Side-chain substitutions in a minibinder for an Hsp20 protein

The target, an Hsp20/alpha crystallin family protein from Desulfurococcaceae: MTSDEGPLDRLFKRIEKAMREIEEAVTREVERAIKELKHEEREVRVFAESIEPLYTMRDLGDRIVIYVDIPYADTEKVNVWFEDNVMYVKAKLRSRLDIGKWSERYRGVEVEEYNLSITLPIRPRPEKTTIRVKRGVLEVVIYK

The starting 63-residue minibinder: DSFLAKLFDEEEWFILVVLMNLARKEMKKRVRKIKGFDKLSEKEQKEKMKKIMKEAFEELVNQ

The predicted pose of the binder on its target:
Amino acid sequence: MTSDEGPLDRLFKRIEKAMREIEEAVTREVERAIKELKHEEREVRVFAESIEPLYTMRDLGDRIVIYVDIPYADTEKVNVWFEDNVMYVKAKLRSRLDIGKWSERYRGVEVEEYNLSITLPIRPRPEKTTIRVKRGVLEVVIYK
Amino acid sequence: DSFLAKLFDEEEWFILVVLMNLARKEMKKRVRKIKGFDKLSEKEQKEKMKKIMKEAFEELVNQ
């Protein structure tokens, strides 16, 4: 085991510590991917300046709560809007990040923003919807 | 609240999001090459996709 810790080495060690949470995130991504394969939804181009954030959606009975992970986002450049029963999110990063310093395979690849669309189980009413960003998490609450 | 936000600093958290995107993309590519995938039960499909995505994720982390 090397004693010269790079960013990925630190991440790997922390991944092992949080393995249950990582596996839950994988499960959610698999369920998203099944829907995309079935409906042939457009694939996000990770290295075409945007990436898809991770998210969770919970139905609490009287409301739907959506948490979207947007670390490194500029909180003043987070846009959320709705069309019919689809929620859209676009959030600019505070700066362009070259992910090649974390993996030589991706040298010269830069990411500028998050881009996400989510089909909701209901059509949101804007006056009964709240949107806030705190500590890299976008929270959207949609009252039924 | 996102539990990942509590476990990782912001840069690590961002890289995790990127790695999950890449792993998902790679998993979808591998799944499309599986003969008879559409004929598997939903449970079998989820289990196979989950295994493949975890493998892809680990390959990215350990490169």

The site combines a helical stretch of the target, roughly Leu8 to Lys38, with strands and loops around Leu54, Pro71 and Trp102. The binder meets it mainly through its second and third helices. Every structure and binding effect described here is predicted by computation, not measured.

Each candidate makes substitutions in the parent, the best binder design so far, and is compared with it.

What happens with Asp1 to Ser and Trp13 to His? Asp1 grazes the target's Tyr67, while Trp13 hydrogen-bonds to its Asp69 and lies against Pro71, Gly136 and Val137.

Result: The candidate ranks better and becomes the parent. Ser1 hydrogen-bonds to target Thr56, and His13 keeps the Asp69 bond and Pro71 contact. A smaller ring seems sufficient here, though either substitution could explain the gain.

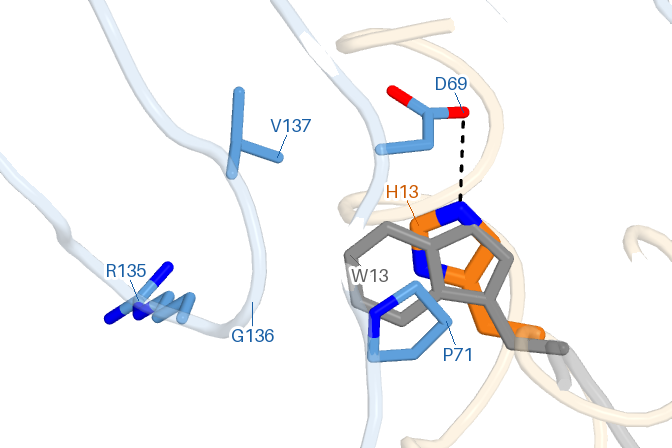
Trp13 to His near target Asp69 and Pro71, with the old side chain gray, the new one orange and target residues blue. The close-ups each come from a single predicted structure, whose polar contacts are dashed; the discussion ignores those that don't recur across predictions.

How do Glu11 to Arg and Leu22 to Tyr fare? Glu11 has no steady partner in this parent, and Leu22 rests on target Tyr106.

Result: The pair is predicted to be neutral, so the parent stays. Arg11 also finds no partner, and Tyr22 adds target Ile99 without evident benefit.

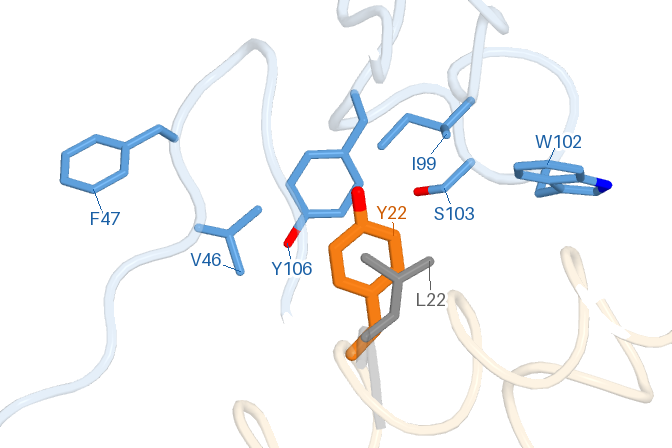
Leu22 to Tyr near target Ile99 and Tyr106.

What about Ser1 to Asp, Phe14 to Glu and Lys46 to Ala? Ser1 bonds to the target's Thr56 and Lys46 touches its Ile34. Phe14 sits in a target pocket of Pro71, Tyr72, Leu93, Leu97, Trp102 and Tyr114.

Result: This is a far poorer predicted binder. Glu14 loses target Leu93, Trp102 and Tyr114, Ala46 only brushes the surface, and Asp1 makes a backbone bond to target Tyr67. A charge in a hydrophobic pocket is the likeliest cost.

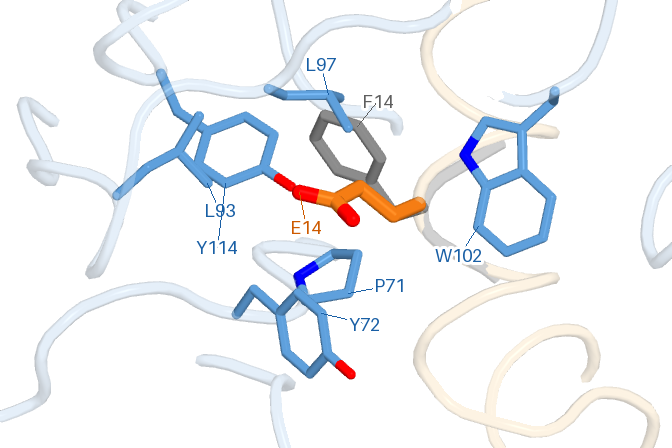
Phe14 to Glu among target Pro71, Leu93, Leu97 and Tyr114.

What follows from Phe14 to Val with Gln63 to Tyr? Phe14 occupies that pocket, and Gln63 hydrogen-bonds to the backbone of target Trp102.

Result: The candidate ranks worse. Tyr63 trades its bond for contact with target Phe12 and Arg105, and Val14 reaches only the pocket's Pro71 and Leu97. Valine is hydrophobic but probably too short.

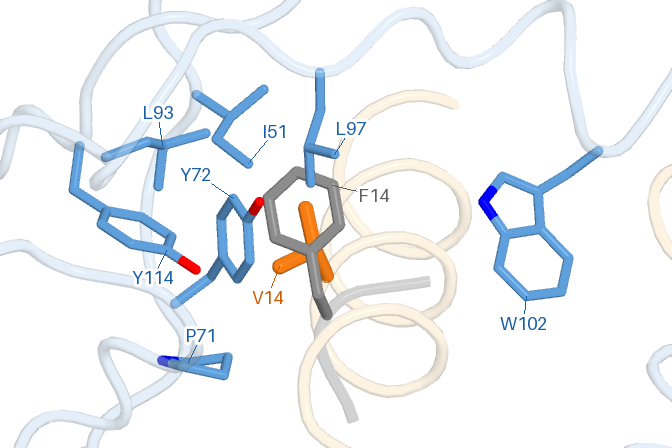
Phe14 to Val among target Pro71, Tyr72 and Leu97.

How do Glu10 to Asn and Leu22 to Ile compare? Glu10 lies on the target's Pro71 and Tyr72, bonds to the Tyr72 backbone and forms a salt bridge with Arg94. Leu22 touches target Tyr106.

Result: A weaker binder is expected. Ile22 keeps its contact, but the shorter, uncharged Asn10 loses both polar links, making it the likelier cause.

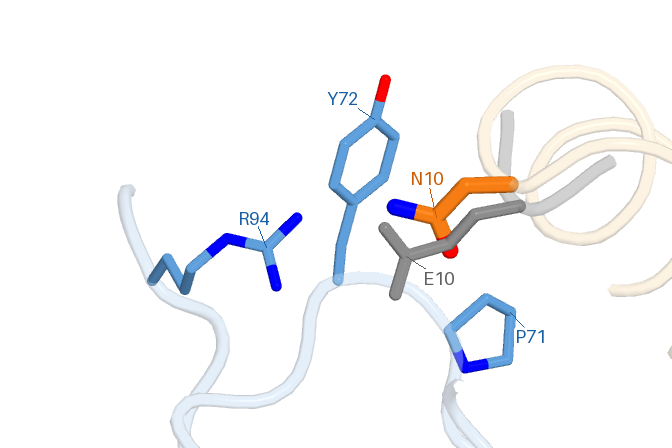
Glu10 to Asn beside target Pro71, Tyr72 and Arg94.

What do Met20 to Gln and Arg24 to Gln do? Met20 covers the target's Ala25, Val26 and Leu54, while Arg24 pairs with its Glu29 and Glu52.

Result: They are predicted to be strongly deleterious. Gln20 retains only Leu54, and Gln24 offers just a hydrogen bond to Glu29. Hydrophobic packing and charge pairing decline together, and both may matter.

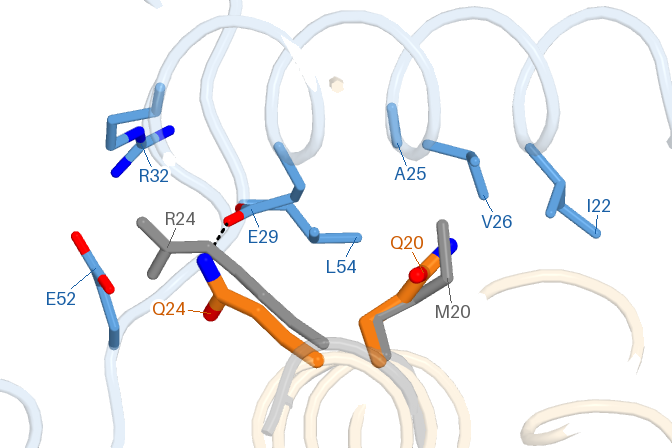
Met20 to Gln and Arg24 to Gln near target Val26, Glu29, Glu52 and Leu54.

Where do Met20 to Phe and Phe57 to Ile lead? Met20 lies on that same patch, and Phe57 on target Ile15 and Ile22.

Result: The ranking is about level, and the parent is kept. Ile57 hardly reaches the target, while Phe20 contacts its Ile22, Ala25 and Leu54. One ring may compensate for the loss of the other.

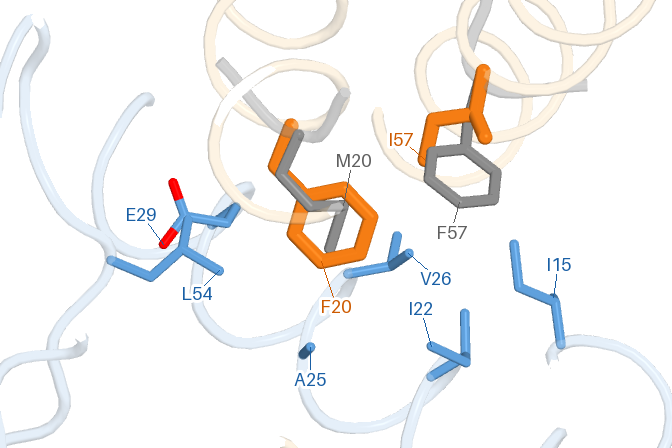
Met20 to Phe and Phe57 to Ile near target Ile15, Ile22 and Leu54.

What comes of Ser2 to Tyr, Glu10 to Thr and Leu16 to Phe? On the target, Ser2 brushes Asp69 and Val137, Glu10 holds Tyr72 and Arg94, and Leu16 touches Ile15 and Ile22.

Result: The candidate ranks far worse. Tyr2 and Thr10 make only glancing contact, and Phe16 swaps target Ile15 for Leu54. The binder's Asp9 takes over Glu10's polar links, but its Leu7 and Phe8 lose contacts, suggesting a wider disturbance.

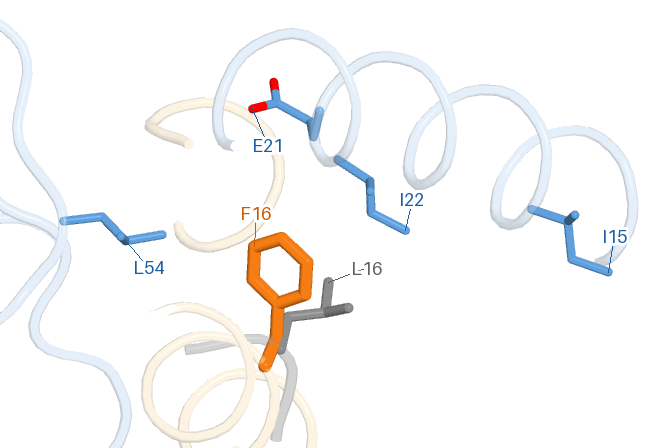
Leu16 to Phe near target Ile15, Ile22 and Leu54.

How about Phe14 to Ser with Glu42 to Lys? Phe14 fills the pocket around target Leu93, and Glu42 pairs with target Lys38.

Result: This is a poorer predicted binder. Ser14 touches only target Pro71, and Lys42 has no steady partner. Glu, Val and Ser all leave the pocket underfilled, a plausible common cause, though none is tested alone.

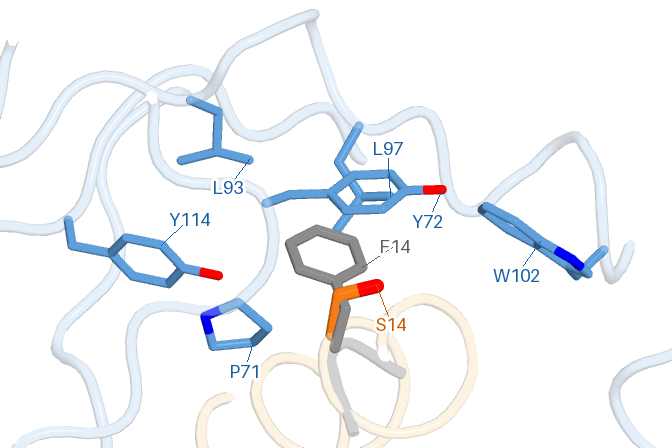
Phe14 to Ser among target Pro71, Leu93 and Leu97.

What is the effect of Arg32 to Glu, Glu42 to Asp and Lys50 to Arg? Arg32 and Glu42 form salt bridges with the target's Glu41 and Lys38, respectively, and Lys50 skims its Val26, Thr27 and Val30.

Result: The set is predicted to be neutral and is not kept. Glu32 loses its bridge, Asp42 preserves its own, and Arg50 settles on Thr27 and Val30. This edge of the interface appears tolerant.

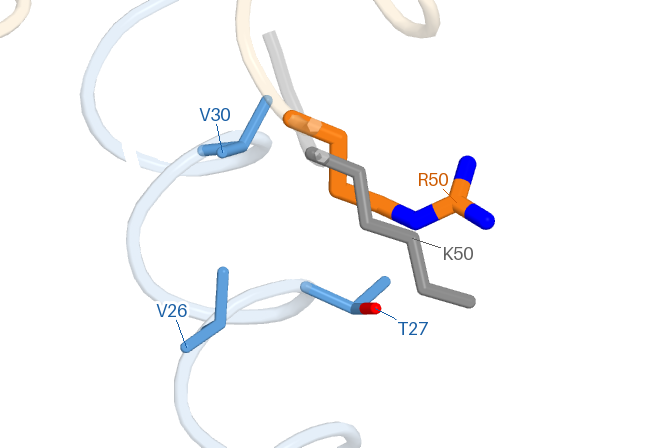
Lys50 to Arg beside target Val26, Thr27 and Val30.

What happens with Phe8 to Glu and Glu11 to Val? Phe8 rests on target Leu11, Arg14 and Ala18, while Glu11 has no lasting contact.

Result: The expected binding is much weaker. Neither new residue engages the target, and the binder's Leu7 loses its backbone bond to target Arg14. The Phe8 ring probably holds this loop against the target helix.

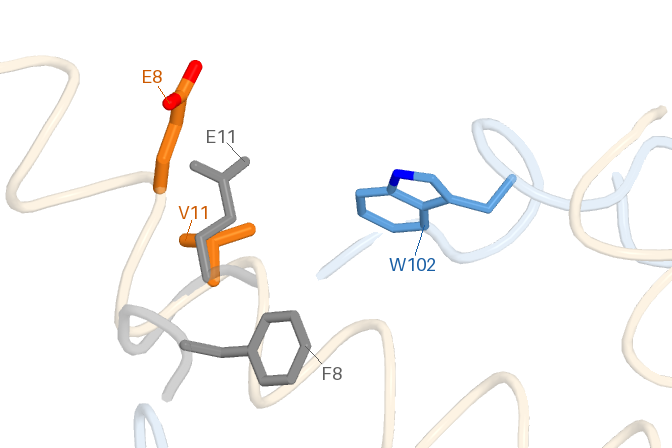
Phe8 to Glu and Glu11 to Val, with target Trp102 drawn and the old binder overlaid on the new pose.

How do His13 to Trp, Asn21 to Ile and Val61 to Ile perform? On the target, His13 contacts Asp69 and Pro71, Asn21 touches Ile51 and bonds to the Glu52 backbone, and Val61 meets Phe12.

Result: They rank far worse. Trp13 regains target Gly136 and Val137, and Ile61 keeps Phe12. Ile21 cannot make the backbone bond, a likely cost, although the bulkier Trp13 may contribute.

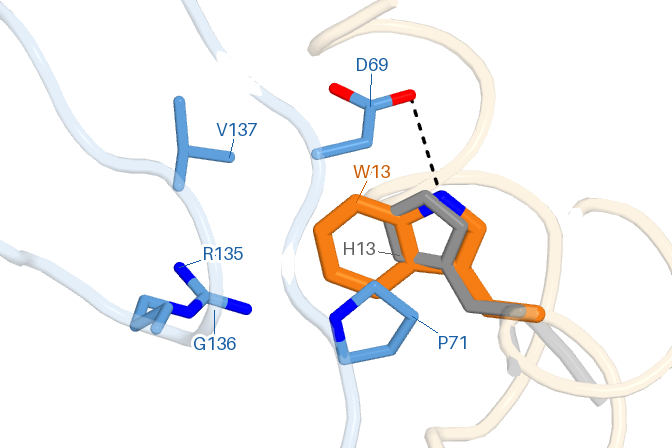
His13 to Trp near target Asp69, Pro71, Gly136 and Val137.

What about Leu19 to Trp with Glu42 to Leu? Leu19 only grazes the target's Leu11 and Trp102, and Glu42 pairs with its Lys38.

Result: The ranking hardly moves, so the parent remains. Trp19 lies on target Leu11 and bonds to Ser103, while Leu42 meets target Ile34. Contacts lost by the binder's Ile15 and Met20 may offset these gains.

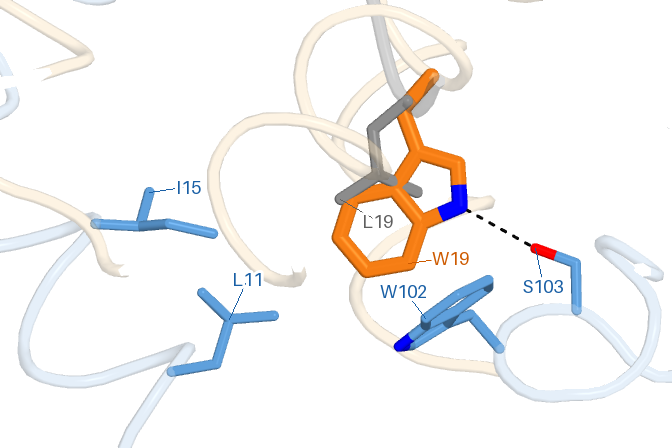
Leu19 to Trp near target Leu11, Trp102 and Ser103.

What do Glu12 to Pro and Lys54 to Phe bring? Glu12 touches target Leu11 and pairs with Arg10 and Arg14, while Lys54 pairs with target Glu23.

Result: The combination is predicted to be highly deleterious. The binder shifts on the target and these salt bridges disappear, with Phe54 now on target Met19. Proline, lacking a backbone NH, may also disturb the second helix.

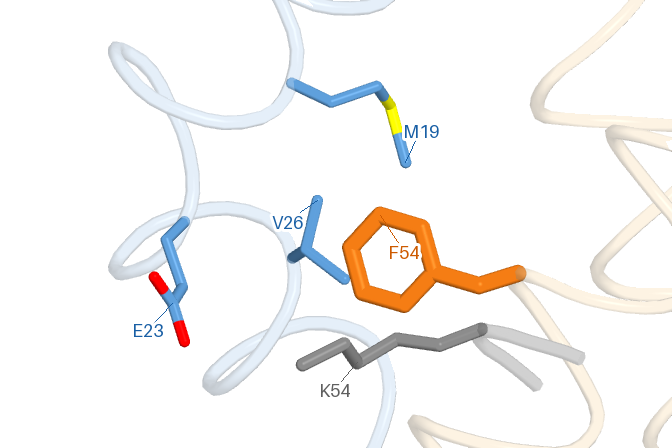
Lys54 to Phe near target Met19, Glu23 and Val26.

How do Asp9 to Ser and Glu10 to Lys turn out? Asp9 brushes the target's Arg10, and Glu10 bonds to its Tyr72 and Arg94.

Result: The candidate is expected to be a weaker binder. Ser9 skims target Arg14, and Lys10 merely rests on Tyr72. Like Asn and Thr, Lys cannot form the Arg94 salt bridge, which suggests that the acid matters.

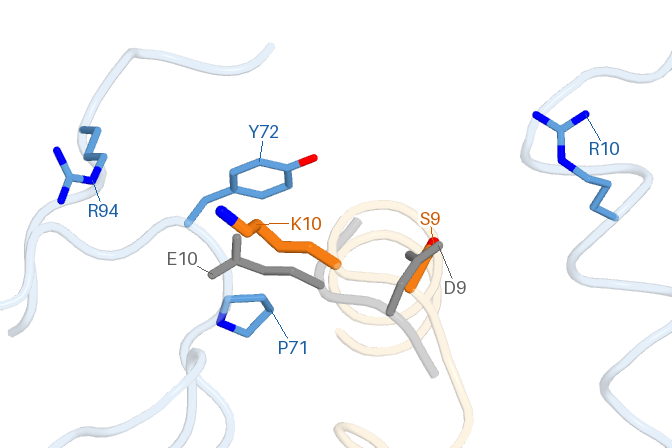
Asp9 to Ser and Glu10 to Lys near target Arg10, Tyr72 and Arg94.

What follows from Phe3 to Glu and Leu19 to Phe? Both old residues make only light contact, Phe3 with target Glu21 and Arg58, and Leu19 with target Leu11 and Trp102.

Result: This is a better predicted binder and the new parent. Glu3 stays peripheral, while Phe19 nestles against target Leu8, Trp102 and Ser103. The binder's Glu11 also bonds to Trp102. Phenylalanine may fit here better than tryptophan, though the accompanying substitutions differ.

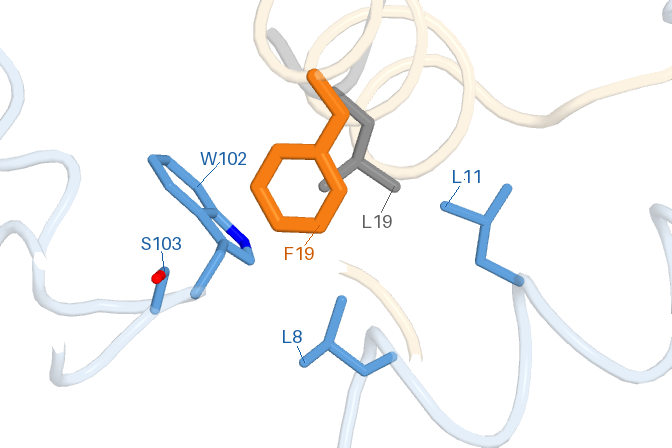
Leu19 to Phe near target Leu8, Trp102 and Ser103.

Where do Ile15 to Leu, Glu47 to Lys and Met53 to Phe leave things? Ile15 touches the target's Pro7, Leu11 and Trp102, Glu47 has no steady partner, and Met53 lies on target Val26 and Glu29.

Result: They rank about the same and are set aside. Leu15 keeps only Trp102, Lys47 remains unpaired, and Phe53 covers the same residues as methionine. Positions 15 and 53 seem to accept other hydrophobic shapes.

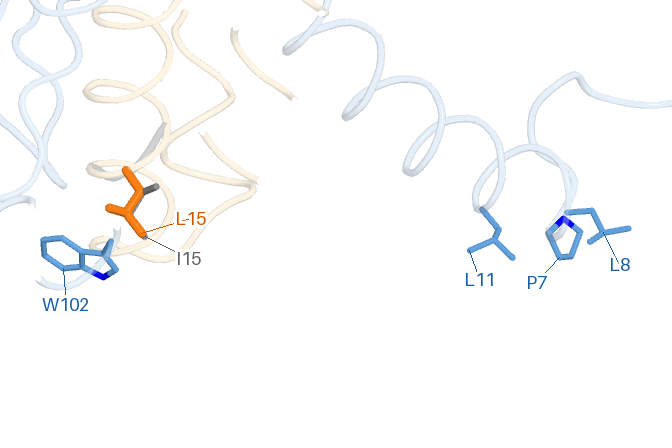
Ile15 to Leu near target Pro7, Leu11 and Trp102.

What comes of Leu16 to Ile, Asn21 to Asp and Glu58 to Phe? Leu16 touches target Ile22, Asn21 bonds to the backbone of target Glu52, and Glu58 makes no stable contact.

Result: The trio is predicted to be beneficial and becomes the parent. Ile16 adds the target's Leu11 and Ile15, and Phe58 covers its Phe12, Ile15 and Met19. Asp21 keeps the backbone bond despite the like charge nearby. Broader hydrophobic packing probably helps, but no substitution is isolated.

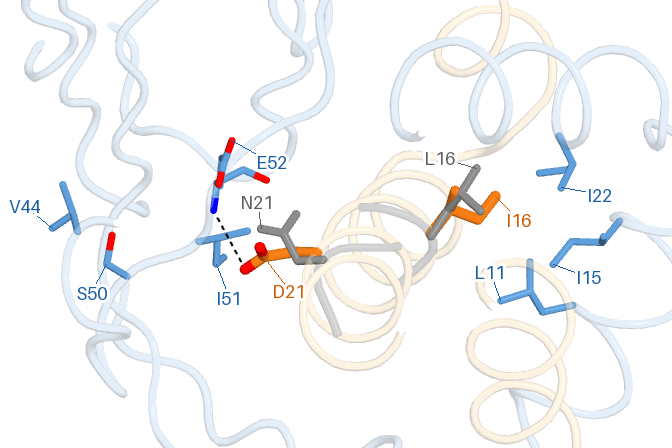
Leu16 to Ile and Asn21 to Asp near target Leu11, Ile15, Ile22 and Glu52.

How do Ile15 to Leu and Leu22 to Ile fare together? Ile15 contacts the target's Leu8, Leu11 and Trp102, and Leu22 its Tyr106.

Result: The effect is predicted to be neutral, leaving the parent in place. Leu15 gives up Leu8 and Ile22 holds Tyr106, so both positions appear to tolerate either isomer.

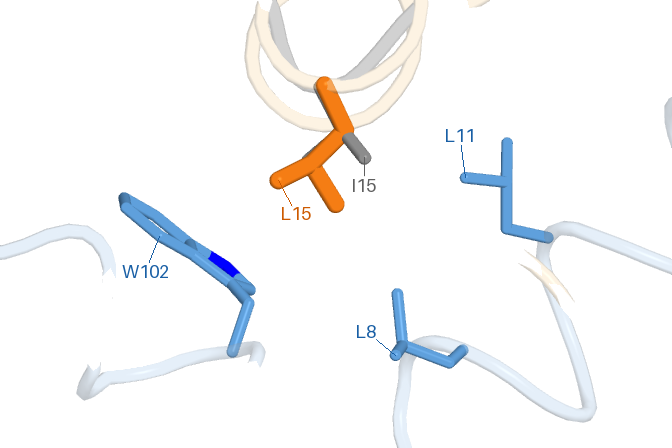
Ile15 to Leu near target Leu8, Leu11 and Trp102.

The best design overall carries Asp1 to Ser, Phe3 to Glu, Trp13 to His, Leu16 to Ile, Leu19 to Phe, Asn21 to Asp and Glu58 to Phe. It ranks far better than the start, with a confidently predicted interface.

Its sequence: SSELAKLFDEEEHFIIVVFMDLARKEMKKRVRKIKGFDKLSEKEQKEKMKKIMKEAFFELVNQ

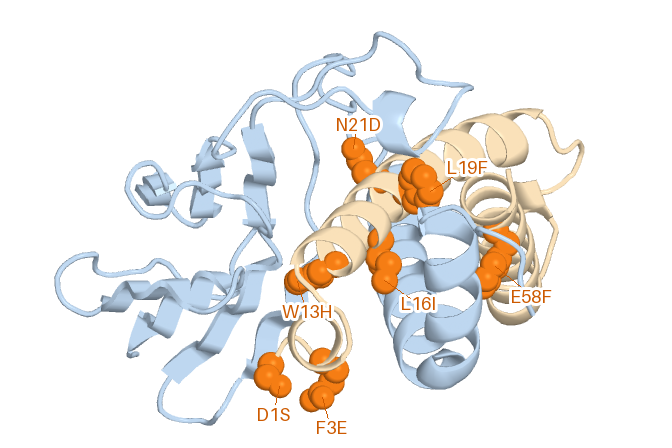
The final complex, with the target pale blue, the binder pale orange and side chains that differ from the start as orange spheres.

The predictions favor an aromatic core: binder Phe14 in the pocket around target Leu93, Phe8 against target Leu11 and Ala18, Phe19 by target Trp102, and Phe58 over target Phe12 and Met19. Binder positions 15, 16, 20, 22 and 53 suit hydrophobic side chains, with some freedom of shape.

Around that core, they favor binder Glu10 facing target Arg94, His13 facing Asp69, and Asp or Asn at 21 bonding to the Glu52 backbone. The binder's Glu12, Arg24 and Lys54 complement the target's Arg14, Glu29 and Glu23, respectively. Since substitutions always come in groups, individual roles remain inferences. On that evidence, avoid small or charged residues at 14, an acid at 8, proline at 12, isoleucine at 21, losing the acid at 10, and glutamines at 20 and 24 together.